# Designing a minibinder for a Sporosarcina DinB-like protein

The site on this DinB-like domain-containing protein from Sporosarcina poses a problem of mixed chemistry: acidic, basic and hydrophobic side chains lie close together across its helices and loops. A 71-residue minibinder meets them with its second and third helices.

Target sequence: MGALQQFSMARGYTLGLVKRVDEQVWDAQPEGFSNTIRWNVGHIYSLTEDLLNRAMNDYPVDKLEWAEFFAPGTSPSTWPSTPPAKEELFAAMKDQGKRISQLTEQQLVHQLSTPISIGKFITMETAEEVLQFLTWHEGMHAGLIDGLLKVNK

Starting binder: MTEQEKILREFKRRLAEAAKRAKNKEEFKREFNKVFHEYRRKASKLDPKFDETIIAVAVKALRELAPTFPN

Predicted complex (target, then binder):
Amino acid sequence: MGALQQFSMARGYTLGLVKRVDEQVWDAQPEGFSNTIRWNVGHIYSLTEDLLNRAMNDYPVDKLEWAEFFAPGTSPSTWPSTPPAKEELFAAMKDQGKRISQLTEQQLVHQLSTPISIGKFITMETAEEVLQFLTWHEGMHAGLIDGLLKVNK
Amino acid sequence: MTEQEKILREFKRRLAEAAKRAKNKEEFKREFNKVFHEYRRKASKLDPKFDETIIAVAVKALRELAPTFPN
């Protein structure tokens, strides 16, 4: 069973999608969409940092200030200032993937002191369950990124 | 003073103290994350929604403390 393997696959897919996106497309928001490619990339990154920090005593959060741009409930219309650059987001995603690839089995079986619930749908009790959720979450947002890419061609 | 207000006041004090004592940016980042993780756990045990307030306070502190480390 490869929670790390699945996460690595999802991150590789996301990075492959965004690698070739033209700068002008990153902030396009077609009719019917609530956000942009930039927001989705930042949201994947920020939620992953947040939940792994909650799940593990030894996963420090990086780029905490990006929460103002990308945390749940945010959108491009409410951004408080200039958002992170495309290159910063891409580099951060690669760095996060590298840090996650170095997680040990001992870290992954760590029992959360406070389980994490997403509505009524799931309650996560280990760091591995959190990573599995984050893999699904990334896949969902990568699908939105792909849709935004196709609509803006 | 509410328990949330007490926790927030102590959290802010601990972050300011970490900034004063840190010799460089890397030491501050380590101490910041240690304090942030500690208070995030305290907040979550009291009320899961209080965690959002801890994050907002932490982000504000990062902006206010940034000029403290010229290197």

All structures and effects described here come from computational prediction, and none from measurement. Each variant modifies the running best, initially the starting binder.

## 1. D51N, I55Y and L65Y

In the binder's third helix, Asp51 sits near the target's like-charged Asp50, Ile55 grazes target Asp50, Leu64 and Ala67, and Leu65 has no stable partner. With all three mutated, the predicted interface becomes much weaker.

Tyr55 packs against the residues isoleucine only grazed, Asn51 brushes target Arg54, and Tyr65 remains unengaged. These contacts do not explain the loss.

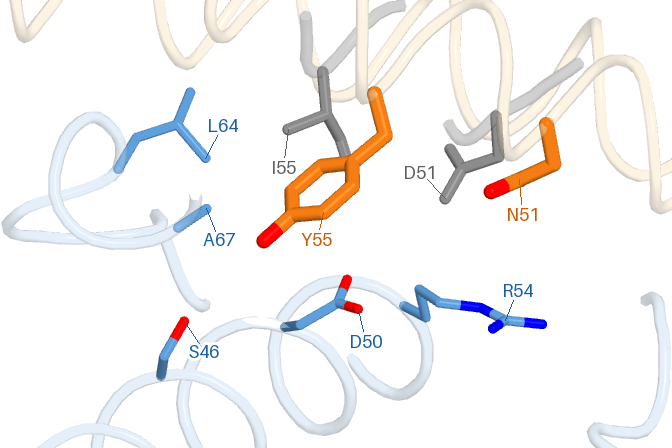
I55Y and D51N near target Asp50, Arg54, Leu64 and Ala67, with old side chains gray, new ones orange and target residues blue. Here and below, any dashes link polar atoms that lie close in one sampled model; some don't hold up in repeat predictions, and the text doesn't count them.

## 2. I55Y, L62F and R63V

Along the same helix, Ile55 makes only glancing contacts, Leu62 rests on target Leu64, and Arg63 forms a salt bridge with target Glu68. Modelled engagement improves, making this the running best.

Tyr55 lies against target Asp50, Leu64 and Ala67, Phe62 against Leu64 and Glu65, and Val63 against Glu65 and Glu68. Binder Asp51 also gains a salt bridge to target Arg54. Broader packing plausibly outweighs the lost Glu68 bridge, though no single mutation can be credited.

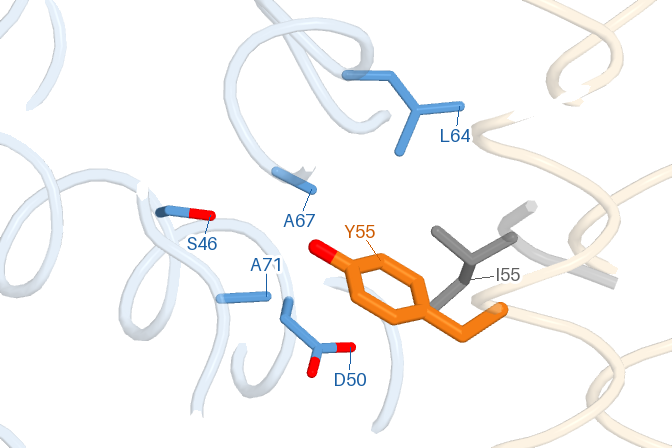
I55Y beside target Asp50, Leu64 and Ala67.

## 3. D51N

Binder Asp51 now pairs with target Arg54. The D51N variant is predicted to bind less tightly than the running best.

Asparagine keeps the size but removes the charge, and hardly reaches Arg54. Binder Arg40 also loses its hydrogen bond to the backbone of target Asp50. The salt bridge appears to matter, and this mutation may have contributed to the first variant's decline.

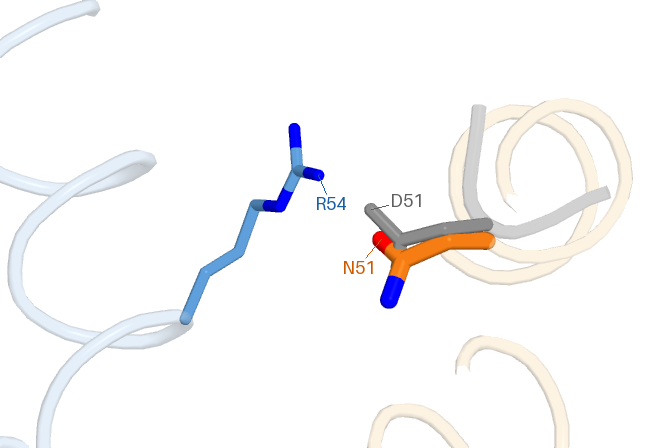
D51N beside target Arg54.

## 4. N33D and V59Q

Asn33, in the binder's second helix, rests on target Pro60 and hydrogen-bonds to the Val61 backbone, while binder Val59 covers target Leu64 and Ala67. Under these mutations, the computed interface weakens sharply.

Asp33 keeps Pro60 but loses the hydrogen bond, perhaps because a carboxylate cannot donate one. Gln59 retains only Leu64, bringing a polar group to a hydrophobic surface. Either change could be responsible.

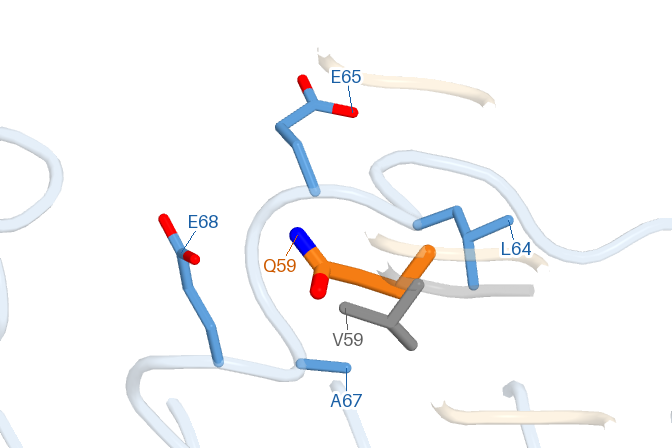
V59Q among target Leu64, Glu65, Ala67 and Glu68.

## 5. N33Y and Y55W

Binder Asn33 holds the target's Pro60–Val61 loop, and Tyr55 spans target Asp50, Leu64 and Ala67. Predicted engagement falls far below the running best.

Tyr33 moves onto target Val61 and Leu64, hydrogen-bonding to the latter's backbone, and Trp55 adds Val61 to its contacts. Binder Phe62, however, loses Leu64. The larger rings may crowd this patch, so extra contacts need not mean a better fit.

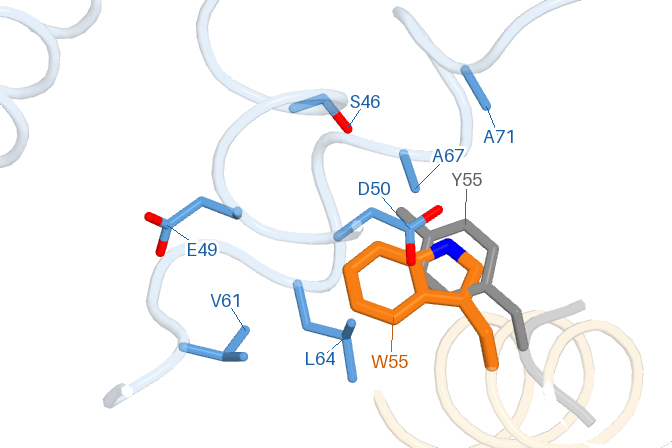
Y55W near target Asp50, Val61, Leu64 and Ala67.

## 6. R40Y and Y55L

Arg40, in the binder's second helix, forms a salt bridge and a backbone hydrogen bond with target Asp50, hydrogen-bonds to Asn53 and lies along Arg54 despite their like charges. Binder Tyr55 also packs against Asp50. This variant is expected to bind far less tightly.

No reliable binding arrangement emerges. Tyrosine cannot replace arginine's charge, and leucine offers less surface than tyrosine, so both are plausible causes.

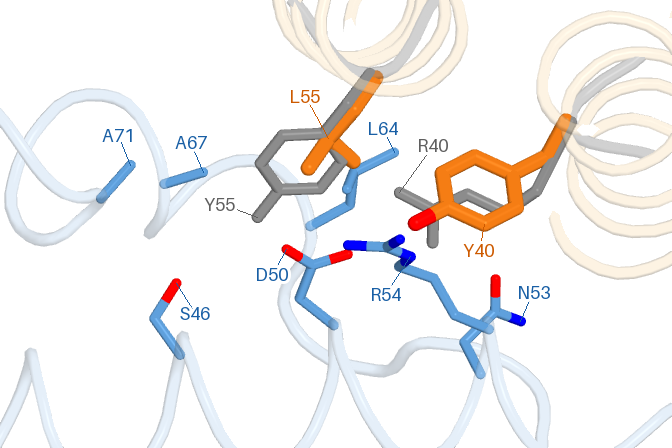
R40Y and Y55L laid onto the running best's pose, near target Asp50, Asn53, Arg54 and Leu64.

## 7. H37S

Binder His37, in the second helix, packs against target Asn57 and hydrogen-bonds to it and to the Met56 backbone. Under H37S, the predicted interface strengthens, and the mutation is carried forward.

Ser37 trades those contacts for a hydrogen bond to target Asn53. A small polar side chain may let the helix settle more comfortably against the target.

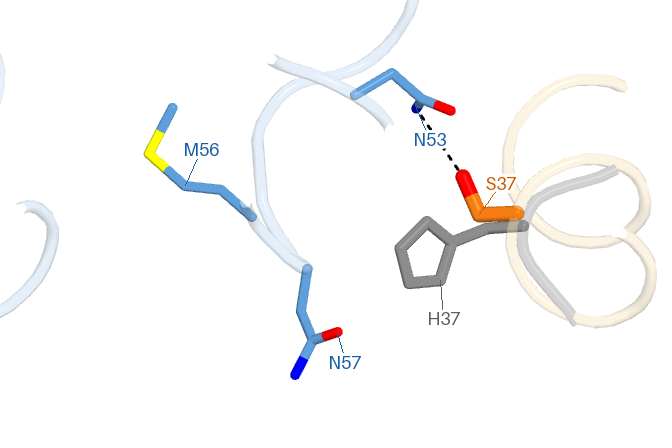
H37S beside target Asn53, Met56 and Asn57.

## 8. F36L and K45A

In the binder's second helix, Phe36 rests on target Val61 and Lys45 skims target Thr114. Modelled engagement improves, and both mutations join the running best.

Leu36 only brushes target Asn53 and Val61, and Ala45 remains marginal. Binder Ser37 loses its hydrogen bond, and Tyr55 its packing on target Ala67. The contacts leave the gain unexplained, and suggest that serine's benefit need not depend on that bond.

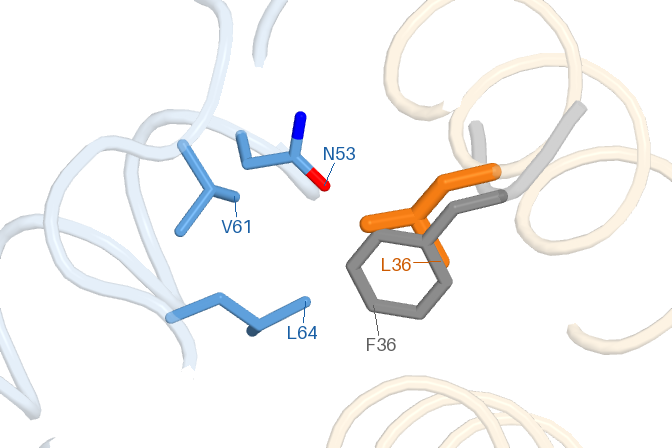
F36L near target Asn53, Val61 and Leu64.

## 9. F32L, R41V and D51K

Binder Phe32 packs against target Leu64, Arg41 grazes target Asn57, and Asp51 pairs with target Arg54. The variant is predicted to bind much less tightly.

Its placement on the target is uncertain. Lys51 would turn attraction to Arg54 into repulsion, consistent with the D51N result, but the other two mutations may also contribute.

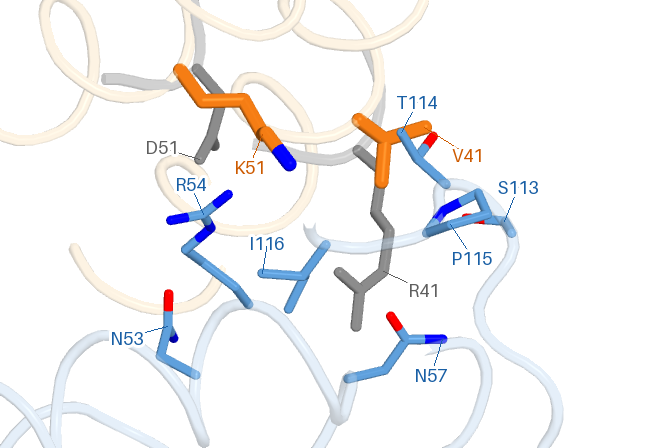
D51K and R41V near target Arg54, Asn57 and Thr114.

## 10. L36V and R40Q

Binder Leu36 lightly touches target Asn53 and Val61, while Arg40 ties together target Asp50, Asn53 and Arg54. With both replaced, the computed interface becomes much weaker.

The model finds no convincing docked position. Glutamine can hydrogen-bond but lacks arginine's reach and charge, making it the likelier cause, although valine also suits helices less well than leucine.

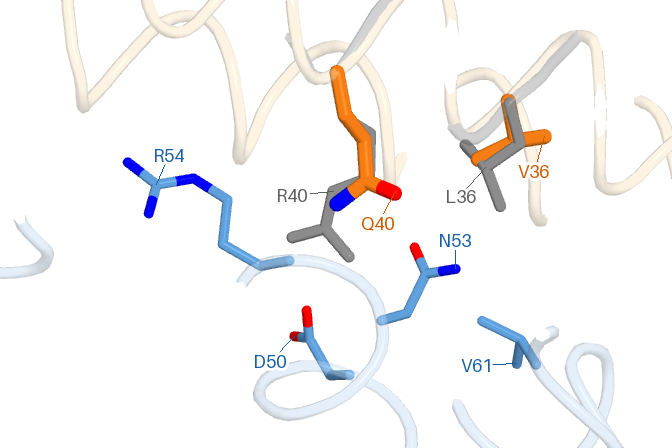
R40Q and L36V laid onto the running best's pose, near target Asp50, Asn53, Arg54 and Val61.

## 11. Y55I

Binder Tyr55 packs against target Asp50 and Leu64. Restoring the original isoleucine greatly reduces predicted engagement.

Ile55 manages only a light touch on Asp50. This single mutation isolates tyrosine's value in the running best: its long, flat ring appears to span a gap that a short branched side chain cannot.

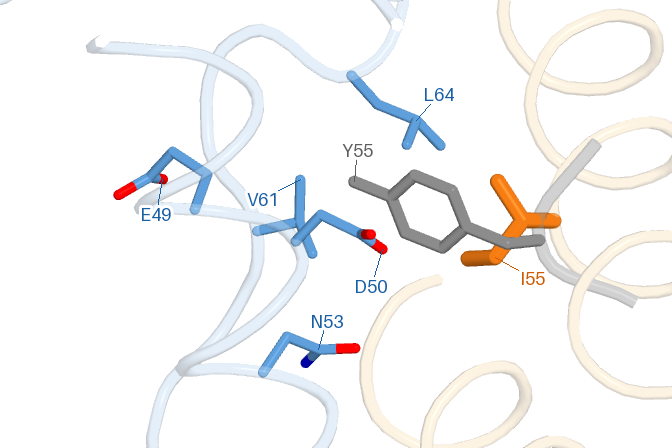
Y55I near target Asp50, Val61 and Leu64.

## 12. S37L, Y55N and V63Y

Binder Ser37 sits lightly against target Asn53 and Asn57, Tyr55 bridges target Asp50 and Leu64, and Val63 rests on target Glu65 and Glu68. This variant is expected to bind far less tightly.

No dependable complex is predicted. Losing the ring at 55 could suffice, so the result says little about added bulk at 37 or 63.

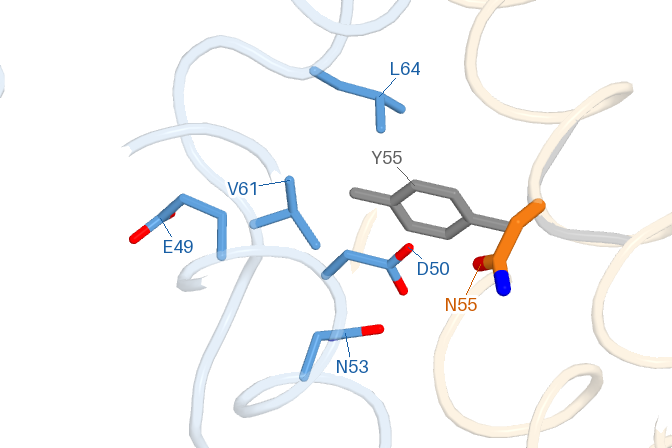
Y55N laid onto the running best's pose, near target Asp50, Val61 and Leu64.

## 13. A58G

Ala58, in the binder's third helix, just reaches target Leu64. Under A58G, the predicted interface is about as strong as before, and alanine stays.

Gly58 is similarly peripheral. Binder Leu36 now packs on target Leu64 and Ser37 regains its bond to target Asn53, without evident benefit. The methyl group seems to contribute little.

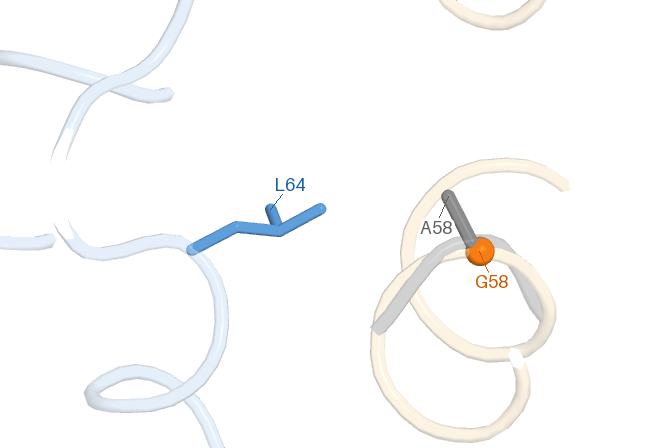
A58G beside target Leu64.

## 14. R40Q, R41L and Y55A

Binder Arg40 and Tyr55 both contact target Asp50, while Arg41 skims target Asn57. Modelled engagement drops far below the running best.

The variant has no well-defined position on the target. Removing both the charge at 40 and the ring at 55 probably dismantles the interface's core, masking any effect of Leu41.

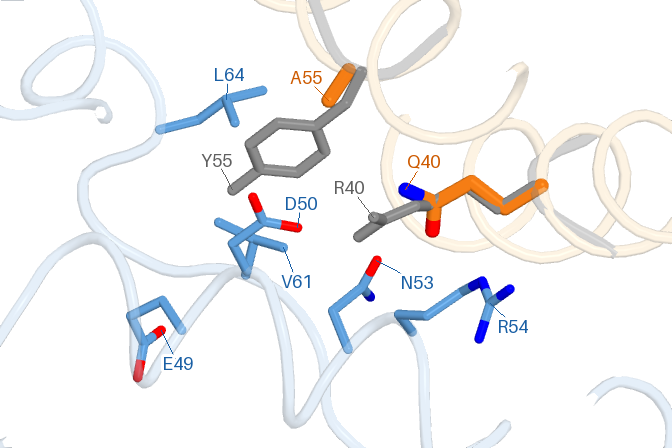
R40Q and Y55A laid onto the running best's pose, near target Asp50, Asn53, Arg54 and Leu64.

## 15. R41K

Binder Arg41 makes only slight contact with target Asn57. The R41K variant is predicted to bind about as tightly as the running best, which keeps arginine.

Lys41 preserves the charge and gains a hydrogen bond to Asn57. Such a bond may add little if water competes for both partners.

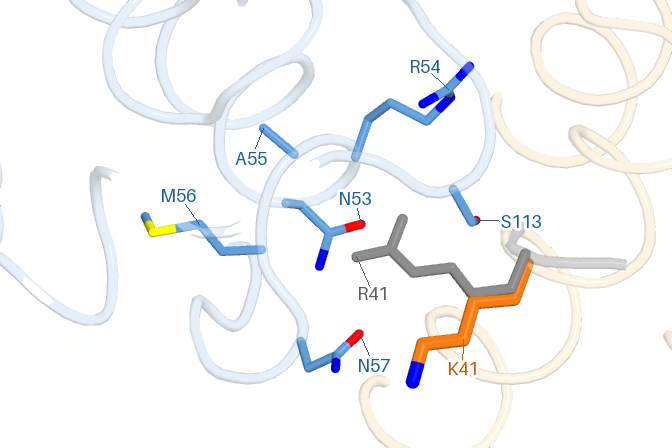
R41K near target Asn53, Asn57 and Ser113.

## 16. E52S

Glu52, in the binder's third helix, has no consistent target contact. Under E52S, the computed interface is essentially unchanged, and glutamate stays.

Ser52 finds no partner either, suggesting that this position lies outside the binding surface.

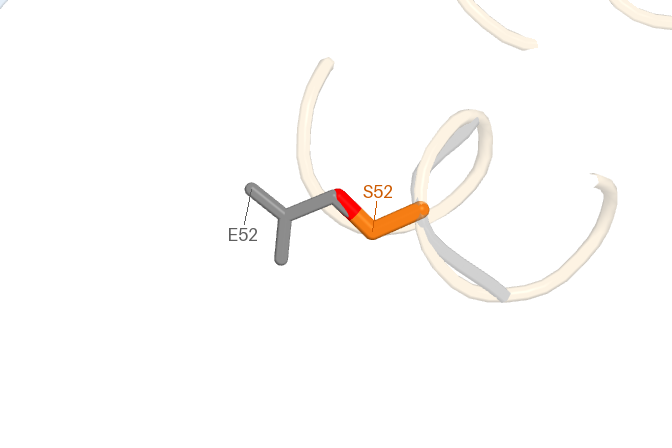
E52S, with no target residue close enough to be drawn.

## What the predictions favor

The best design overall is variant 8, carrying F36L, H37S, K45A, I55Y, L62F and R63V. Its interface is confidently modelled, and its predicted binding is far stronger than the starting binder's.

Final binder: MTEQEKILREFKRRLAEAAKRAKNKEEFKREFNKVLSEYRRKASALDPKFDETIYAVAVKAFVELAPTFPN

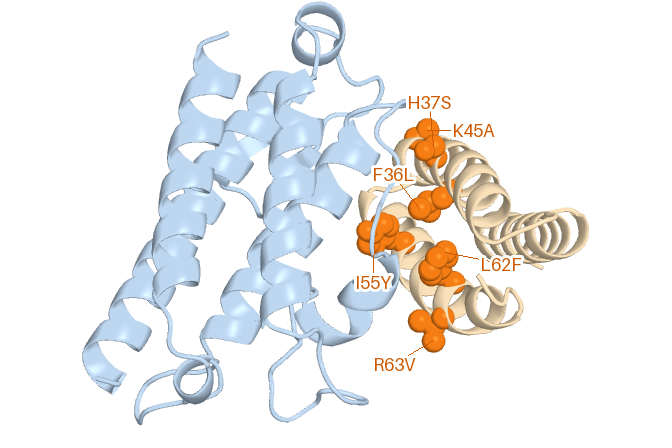
The final complex, with the target pale blue, the binder pale orange and side chains that differ from the start as orange spheres.

The predictions favor complementary charges on the target's polar face: binder Arg40 against target Asp50 and Asn53, and binder Asp51 against target Arg54. They also favor hydrophobic cover for target Leu64, supplied by binder Phe32, Tyr55, Val59 and Phe62, with Val63 extending over target Glu65 and Glu68. At the edges, binder Asn33 hydrogen-bonds to the target's Val61 backbone and Ser44 rests on target Thr114.

Single mutations give the firmest support, pointing to tyrosine at binder position 55, a negative charge at 51 and a small polar residue at 37. Position 41 accepts lysine, 52 serine and 58 glycine with little predicted effect. Avoid shrinking Tyr55 or removing the charge of Asp51. Replacing Arg40, Asn33 or Val59, or enlarging 55 to tryptophan, also looks unfavorable, although that evidence comes only from combined mutations.